Interviewer: How does a nanobody hold a surface crowded with aspartates and glutamates, whose charged side chains are already comfortable in water? That is the problem posed by this site on a DUF3052 domain-containing protein from Actinomycetes.

The target: MAATAGPDAGSRFGFAPGQEIQEFGYDTDVDEAVRSAVSDVTGTDLVDEEYSDVVDGAIIWWRDDDGDESDLTDLLVDALDNLDDAGTIVVLTPKPGRGGHVGPAVVEDAARTAGLQPTGSVAAGADWNGLRLLARGRGR

The starting nanobody: QVQLQESGGGLVQPGGSLRLSCAASGTTLRWRRLGWYRQAPGKERELVASIRGVRRIEYAESVEGRFTISRDNVKNTLYLQMNSLKPEDTAMYYCRDYYYDSWGQGTQVTVSS

Co-folded model of the target and the binder:
Amino acid sequence: MAATAGPDAGSRFGFAPGQEIQEFGYDTDVDEAVRSAVSDVTGTDLVDEEYSDVVDGAIIWWRDDDGDESDLTDLLVDALDNLDDAGTIVVLTPKPGRGGHVGPAVVEDAARTAGLQPTGSVAAGADWNGLRLLARGRGR
Amino acid sequence: QVQLQESGGGLVQPGGSLRLSCAASGTTLRWRRLGWYRQAPGKERELVASIRGVRRIEYAESVEGRFTISRDNVKNTLYLQMNSLKPEDTAMYYCRDYYYDSWGQGTQVTVSS
């Protein structure tokens, strides 16, 4: 397998060895190199939408024809159900000029409504933008 | 892993209707891409309809306007409502889970007088 433009995506997303990462929204348009980079860093296979145990993170592939902001909020709530208190979610959206592009404000607004904290963009290969979201830590 | 089981096929007259079901074992598939395919004797398996998320629905040109794909997230079941059936719709119909690239065993639809 050739090294690709996103070989450090797993590390840039904030994932680490031994972590379990849940994947939502897989389709034939995903960047397989990004998926591989995540698995390479964690040493584990991605788990699918039906996985019901605690995960350390999630990646979500989201296009504008998957739903509106309210639908993305619902997905984020579902992803939070399994997510560790300190877990990270990365929402992956097509870049501007690609079909299915979603602006970062939509993702940020959905994230805040779901109770996640947007922490910035991350590089996610040639065709996708990543936006990193942190679960709220335990309130103190 | 998701296991898929189709049902609802049968013999129907031209112009008739059938509703196919694909039951998925396990938890909800709300966000998963799922689809219906069909294969007539001597032909390649072809996409009929697929759904992803809330809004992404795709139909083959030959069935658009006659068939409707839908998902019941409570019953964890994918449906294909087939109206105005034609003899050329005769085929084995399969549901597909794109994540694992897995298929059900199929249900036969036969449209003839």
């Amino acid at each position: 397998m050739a090294a690709t433009a996103g070989p450090d995506a797993g590390s840039r997303f904030g994932f680490a060895p031994g972590q379990e990462i849940q994947e939502f929204g897989y389709d034939t348009d995903v960047d397989e190199a990004v998926r591989s980079a995540v698995s390479d860093v964690t040493g584990t296979d991605l788990v699918d939408e039906e996985y019901s145990d605690v995960v350390d993170g999630a990646i979500i592939w989201w296009r504008d024809d998957d739903g509106d902001e309210s639908d993305l909020t619902d997905l984020l709530v579902d992803a939070l159900d399994n997510l560790d208190d300190a877990g990270t979610i990365v929402v992956l959206t097509p870049k501007p000029g690609r079909g299915g592009h979603v602006g970062p404000a939509v993702v940020e607004d959905a994230a805040r409504t779901a109770g996640l904290q947007p922490t910035g963009s991350v590089a996610a290969g040639a065709d996708w933008n990543g936006l990193r979201l942190l679960a709220r830590g335990r309130g103190r | 892993q998701v296991q898929l089981q189709e049902s609802g096929g049968g013999l129907v007259q031209p112009g008739g209707s059938l509703r196919l079901s694909c039951a998925a074992s396990g938890t909800t598939l709300r966000w998963r891409r799922l689809g219906w395919y069909r294969q007539a004797p001597g032909k390649e398996r072809e996409l009929v309809a697929s759904i992803r998320g809330v809004r992404r629905i795709e139909y083959a040109e030959s069935v658009e306007g006659r068939f409707t794909i839908s998902r019941d997230n409570v019953k964890n079941t994918l449906y294909l409502q087939m109206n105005s059936l034609k003899p050329e719709d005769t085929a084995m119909y399969y549901c597909r889970d794109y994540y694992y690239d897995s298929w059900g065993q199929g249900t036969q639809v036969t449209v003839s007088s």

Designer: It must offer partners that repay the loss of that water. All structures and changes in binding here are computed, not measured. Numbering runs sequentially along each chain, without an antibody scheme, and each round builds on the current lead.

Interviewer: The opening round changes arginine 30 to histidine, tyrosine 99 to histidine and tyrosine 100 to lysine. In CDR1, Arg30 forms salt bridges with the target's Asp74 and Asp78; in CDR3, Tyr99 and Tyr100 hydrogen-bond to its Glu23 and Asp48, respectively. Would this tighten or loosen the grip?

Designer: Loosen it, the prediction says. No reliable binding geometry emerges, so the responsible replacement is unclear.

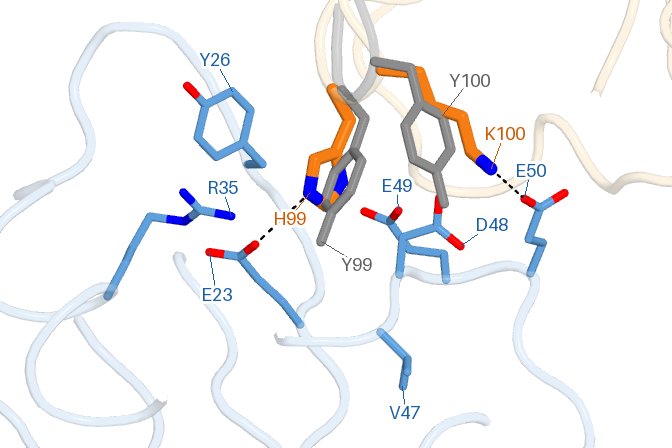
Tyrosine 99 to histidine and tyrosine 100 to lysine near the target's Glu23 and Asp48, with old side chains gray, new ones orange and target residues blue. Throughout, dashed lines are the polar contacts of just the one model drawn; the text follows the consensus of the predictions, so the two can differ.

Interviewer: Should I expect arginine 30 to phenylalanine and tyrosine 100 to phenylalanine, at those same contacts, to boost binding?

Designer: No, expect a steep decline, with the pose uncertain. Phenylalanine has neither charge nor hydroxyl to offer the target's acids, which may explain it.

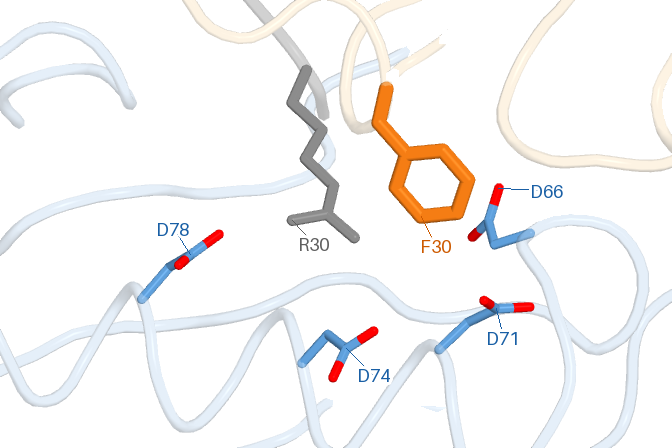
Arginine 30 to phenylalanine, with the target's Asp74 and Asp78.

Interviewer: Next come leucine 29 to isoleucine, arginine 33 to histidine and arginine 55 to glycine. Leu29 has no steady contact, Arg33 pairs with the target's Asp27, and CDR2's Arg55 lies against its Gly67 and Asp68. Is complex formation favoured or disfavoured?

Designer: Strongly disfavoured in the model, with no dependable placement. Removing positive charge beside acidic loops is a plausible cause.

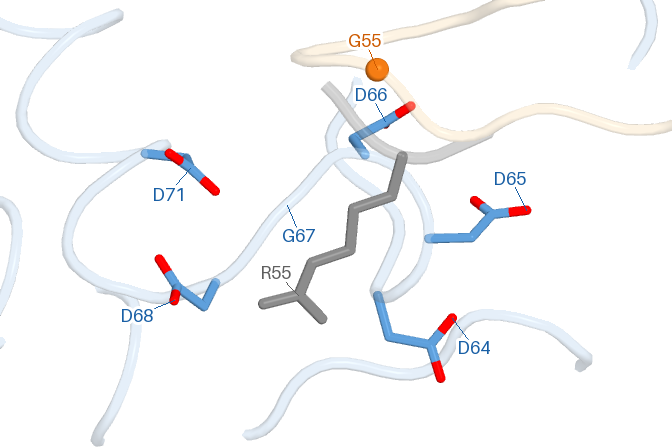
Arginine 55 to glycine, with the target's Gly67 and Asp68.

Interviewer: What do arginine 33 to lysine and arginine 52 to glutamate do to the grip? Both arginines reach the target's Asp27, and Arg52 also bridges to its Asp65 and Asp66, close to its Arg63.

Designer: They are predicted to loosen it greatly. The pose is doubtful, but glutamate would presumably be repelled by those aspartates.

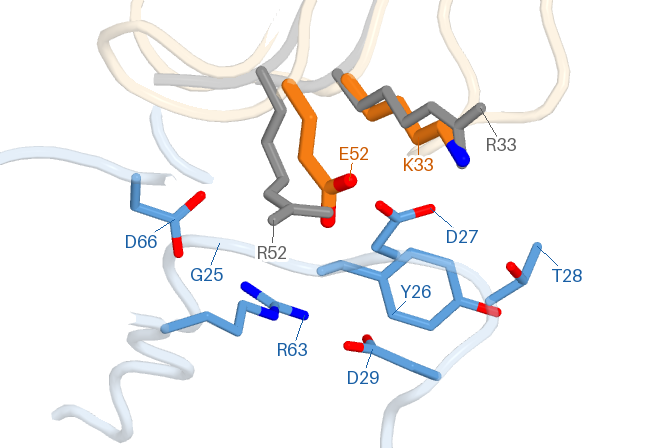
Arginine 52 to glutamate and arginine 33 to lysine, laid onto the earlier design's pose near the target's Asp27 and Asp66.

Interviewer: Is a boost likely from arginine 52 to histidine, in that aspartate cluster, with tyrosine 100 to lysine, beside the target's Asp48?

Designer: No, expect a large drop. Nothing docks convincingly; perhaps histidine, short and mostly neutral, cannot span the cluster.

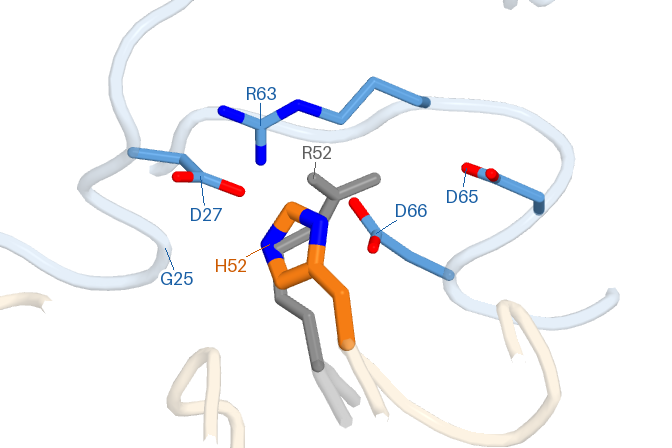
Arginine 52 to histidine, with the target's Asp27, Asp65 and Asp66.

Interviewer: Now threonine 28 to valine, tyrosine 98 to arginine and tyrosine 99 to phenylalanine. Thr28 grazes the target's Glu50, Tyr98 brushes its Tyr26, and Tyr99 bonds to its Glu23. Is the complex favoured?

Designer: Heavily disfavoured, by prediction, and its arrangement is unresolved. Losing Tyr99's hydroxyl may contribute.

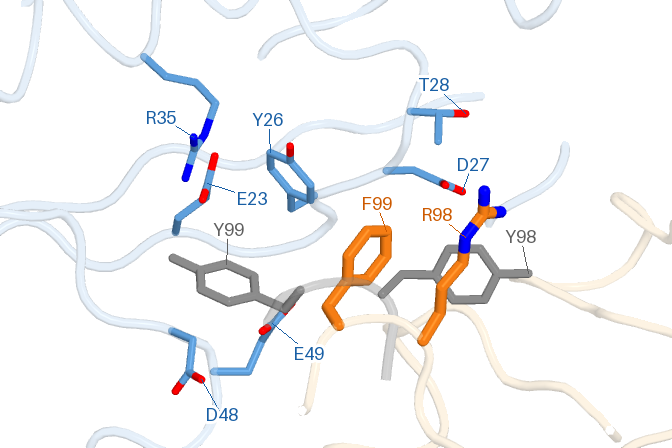
Tyrosine 99 to phenylalanine and tyrosine 98 to arginine, with the target's Glu23 and Tyr26.

Interviewer: Take arginine 52 to phenylalanine with glycine 53 to lysine. Arg52 holds the cluster, while Gly53 only skims the target's Asp66. Tighter or looser?

Designer: Much looser, as computed, without a trustworthy pose. A neighbouring lysine apparently cannot substitute for Arg52, and may itself crowd the loop.

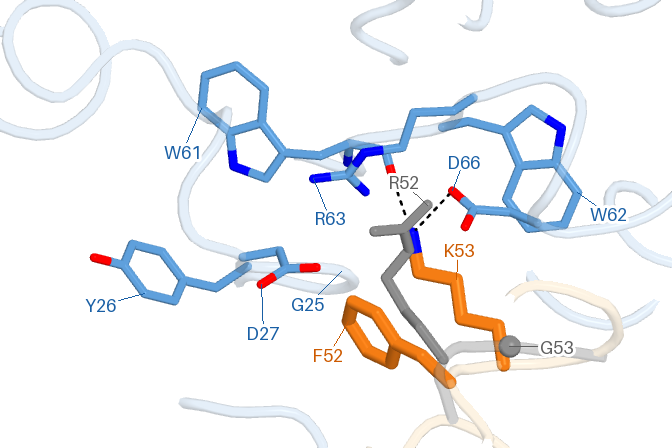
Arginine 52 to phenylalanine and glycine 53 to lysine, with the target's Asp27 and Asp66.

Interviewer: Should I expect a boost from arginine 32 to glutamine and arginine 56 to asparagine? Arg32 forms salt bridges with the target's Asp48 and Glu49, and Arg56 with its Asp65.

Designer: Yes, a boost is likely, and this becomes the current lead. Gln32 settles against the target's Gly25, Tyr26 and Glu49, and Glu49 gains backbone hydrogen bonds with binder positions 30 to 32. Asn56 hydrogen-bonds to Asp65 and keeps the backbone link. Closer fit may outweigh the lost salt bridges, though neither replacement can be credited alone.

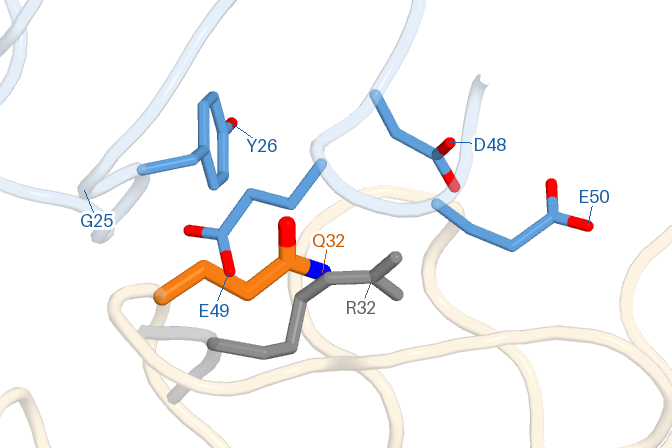
Arginine 32 to glutamine, with the target's Gly25, Tyr26 and Glu49.

Interviewer: Consider arginine 52 to tyrosine, arginine 55 to threonine and asparagine 56 to lysine. Besides the cluster contacts of Arg52 and Asn56, Arg55 now bonds to the target's backbone at Asp64 and Gly67. Is association favoured or disfavoured?

Designer: Sharply disfavoured in the prediction, with no settled geometry. Losing Arg52 is again a suspect.

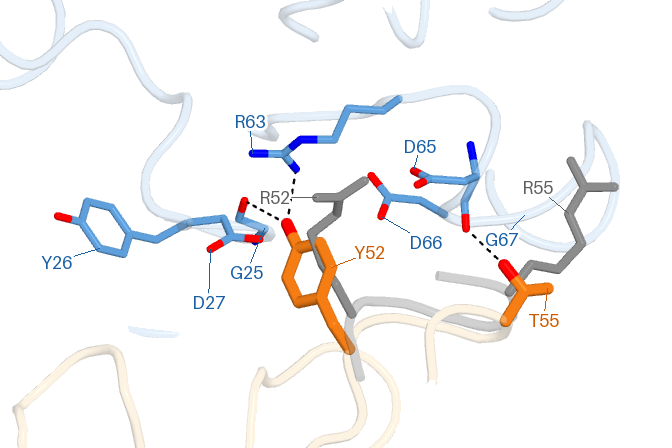
Arginine 52 to tyrosine and arginine 55 to threonine, with the target's Asp27, Asp66 and Gly67.

Interviewer: Would threonine 28 to serine and valine 54 to alanine tighten or loosen the grip? Thr28 brushes the target's Glu49 and Glu50; Val54 rests on its Asp71 and bonds backbone to backbone with its Asp66.

Designer: Neither, likely, so the current lead stays. Ser28 gains a backbone hydrogen bond with Glu50, and Ala54 keeps the Asp66 link but leaves Asp71. Gains and losses may cancel.

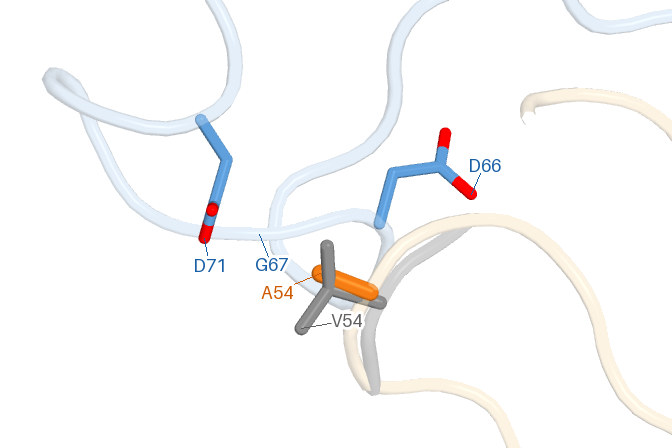
Valine 54 to alanine, with the target's Asp66 and Asp71.

Interviewer: And arginine 52 to lysine with valine 54 to alanine, facing the same target aspartates as before: should that boost binding?

Designer: No, expect a decline. Ala54 retains valine's contacts, but Lys52 keeps a salt bridge only to Asp66. Arginine's broad, forked tip probably reaches several acids where lysine cannot.

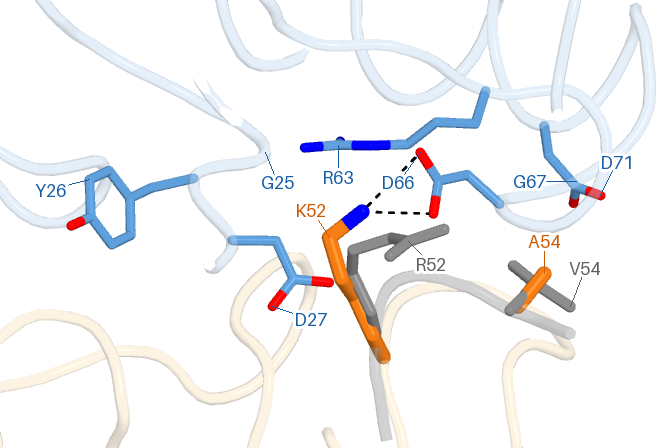
Arginine 52 to lysine and valine 54 to alanine, with the target's Asp27 and Asp66.

Interviewer: Threonine 28 to serine and valine 54 to alanine return, alongside asparagine 56 to histidine. Asn56 holds the target's Asp65 through side chain and backbone. Is complex formation favoured?

Designer: Favoured, the model indicates, and all three carry forward. His56 preserves the Asp65 bonds, while Arg55 gains salt bridges to the target's Asp68 and Asp71, although Arg30 loses Asp74. The other replacements were neutral together, so histidine seems decisive in this setting, perhaps by repositioning the loop.

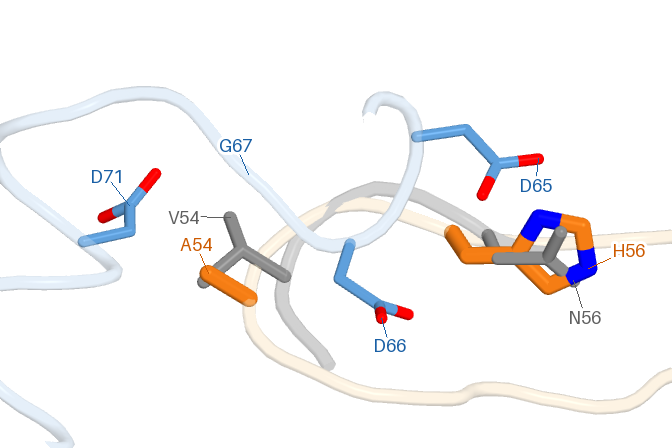
Valine 54 to alanine and asparagine 56 to histidine, with the target's Asp65, Asp66 and Asp71.

Interviewer: What happens to the grip with serine 28 to arginine, alanine 54 to arginine and histidine 56 to valine? Ser28 touches the target's Glu49 and Glu50, Ala54 its Asp66 and Asp71, and His56 its Asp65.

Designer: It is predicted to loosen considerably. Arg54 adds salt bridges to Asp71 and Asp74, but Val56 lets go of Asp65, and the binder loses backbone bonds to the target's Tyr26 and, from Arg55, to Asp66. Extra charge seems unable to compensate.

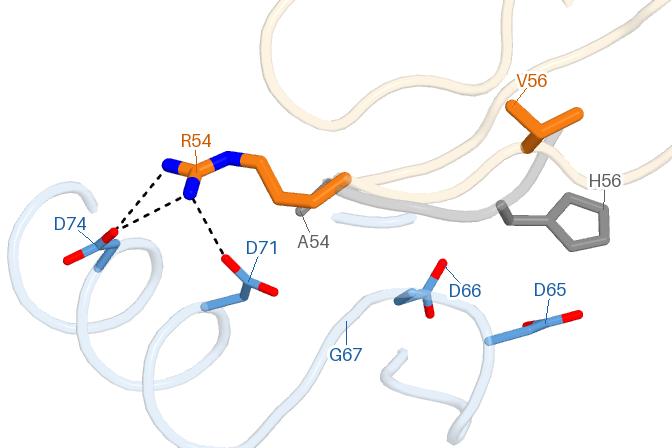
Alanine 54 to arginine and histidine 56 to valine, with the target's Asp65, Asp71 and Asp74.

Interviewer: Should serine 28 to glycine, beside those glutamates, and tyrosine 99 to isoleucine bring a boost? Tyr99 lies against the target's Glu23, Tyr26 and Asp48.

Designer: No, expect a marked decline. Gly28 scarcely reaches the glutamates, and Ile99 retains only Tyr26. Tyrosine's reach and hydroxyl probably both matter.

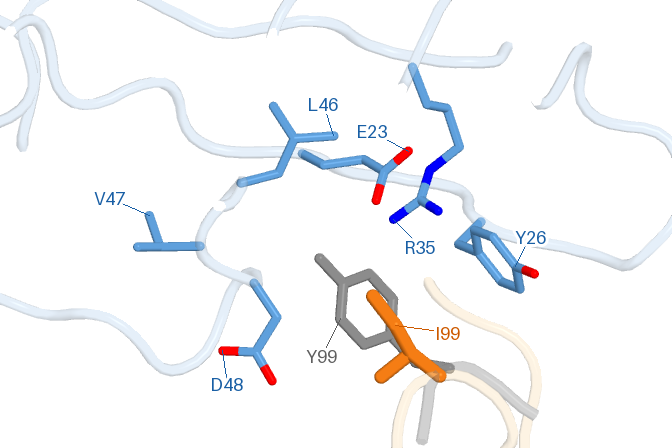
Tyrosine 99 to isoleucine, with the target's Glu23, Tyr26 and Asp48.

Interviewer: Do leucine 29 to isoleucine and tyrosine 100 to histidine favour or disfavour the complex? Leu29 has no regular partner, and Tyr100 hydrogen-bonds to the target's Asp48.

Designer: They favour it, by prediction, and both are kept. His100 maintains that bond and Ile29 still lacks steady contact, so the contacts don't explain the gain.

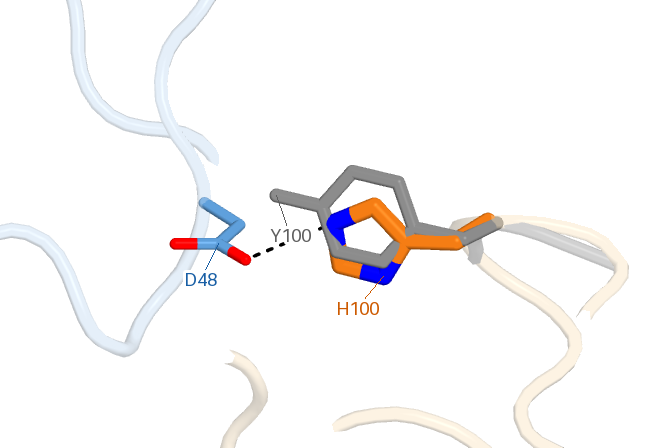
Tyrosine 100 to histidine, with the target's Asp48.

Interviewer: Which design comes out best overall?

Designer: That one, with a confidently modelled interface and predicted binding far better than the start's. It carries Ser28, Ile29, Gln32, Ala54, His56 and His100.

Its sequence: QVQLQESGGGLVQPGGSLRLSCAASGTSIRWQRLGWYRQAPGKERELVASIRGARHIEYAESVEGRFTISRDNVKNTLYLQMNSLKPEDTAMYYCRDYYHDSWGQGTQVTVSS

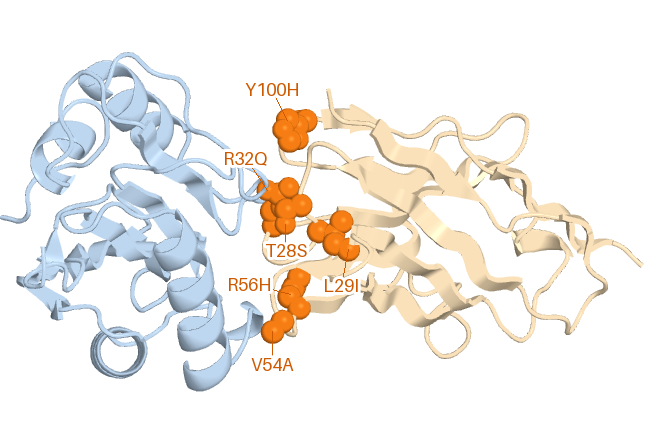
The whole final complex, target pale blue and binder pale orange, with side chains that differ from the start as orange spheres.

Interviewer: So what does this target want?

Designer: The predictions favour arginine where it meets clustered acids, above all binder Arg52 among the target's Asp27, Asp65 and Asp66. Arg30, Arg33 and Arg55 supply further salt bridges. Trp31, never varied, lies against the target's Trp62 and Leu75, and Tyr99 offers a ring to its Tyr26 and a hydroxyl to its Glu23.

Elsewhere they favour polar hydrogen-bonding residues, namely glutamine at 32 and histidine at 56 and 100, with small side chains tolerated at 28 and 54. They argue against replacing Arg52, even with lysine, against nonpolar residues at 30, 56, 99 and 100, and against adding charge at the expense of backbone hydrogen bonds. Since replacements came in groups, these single-position preferences remain inferences.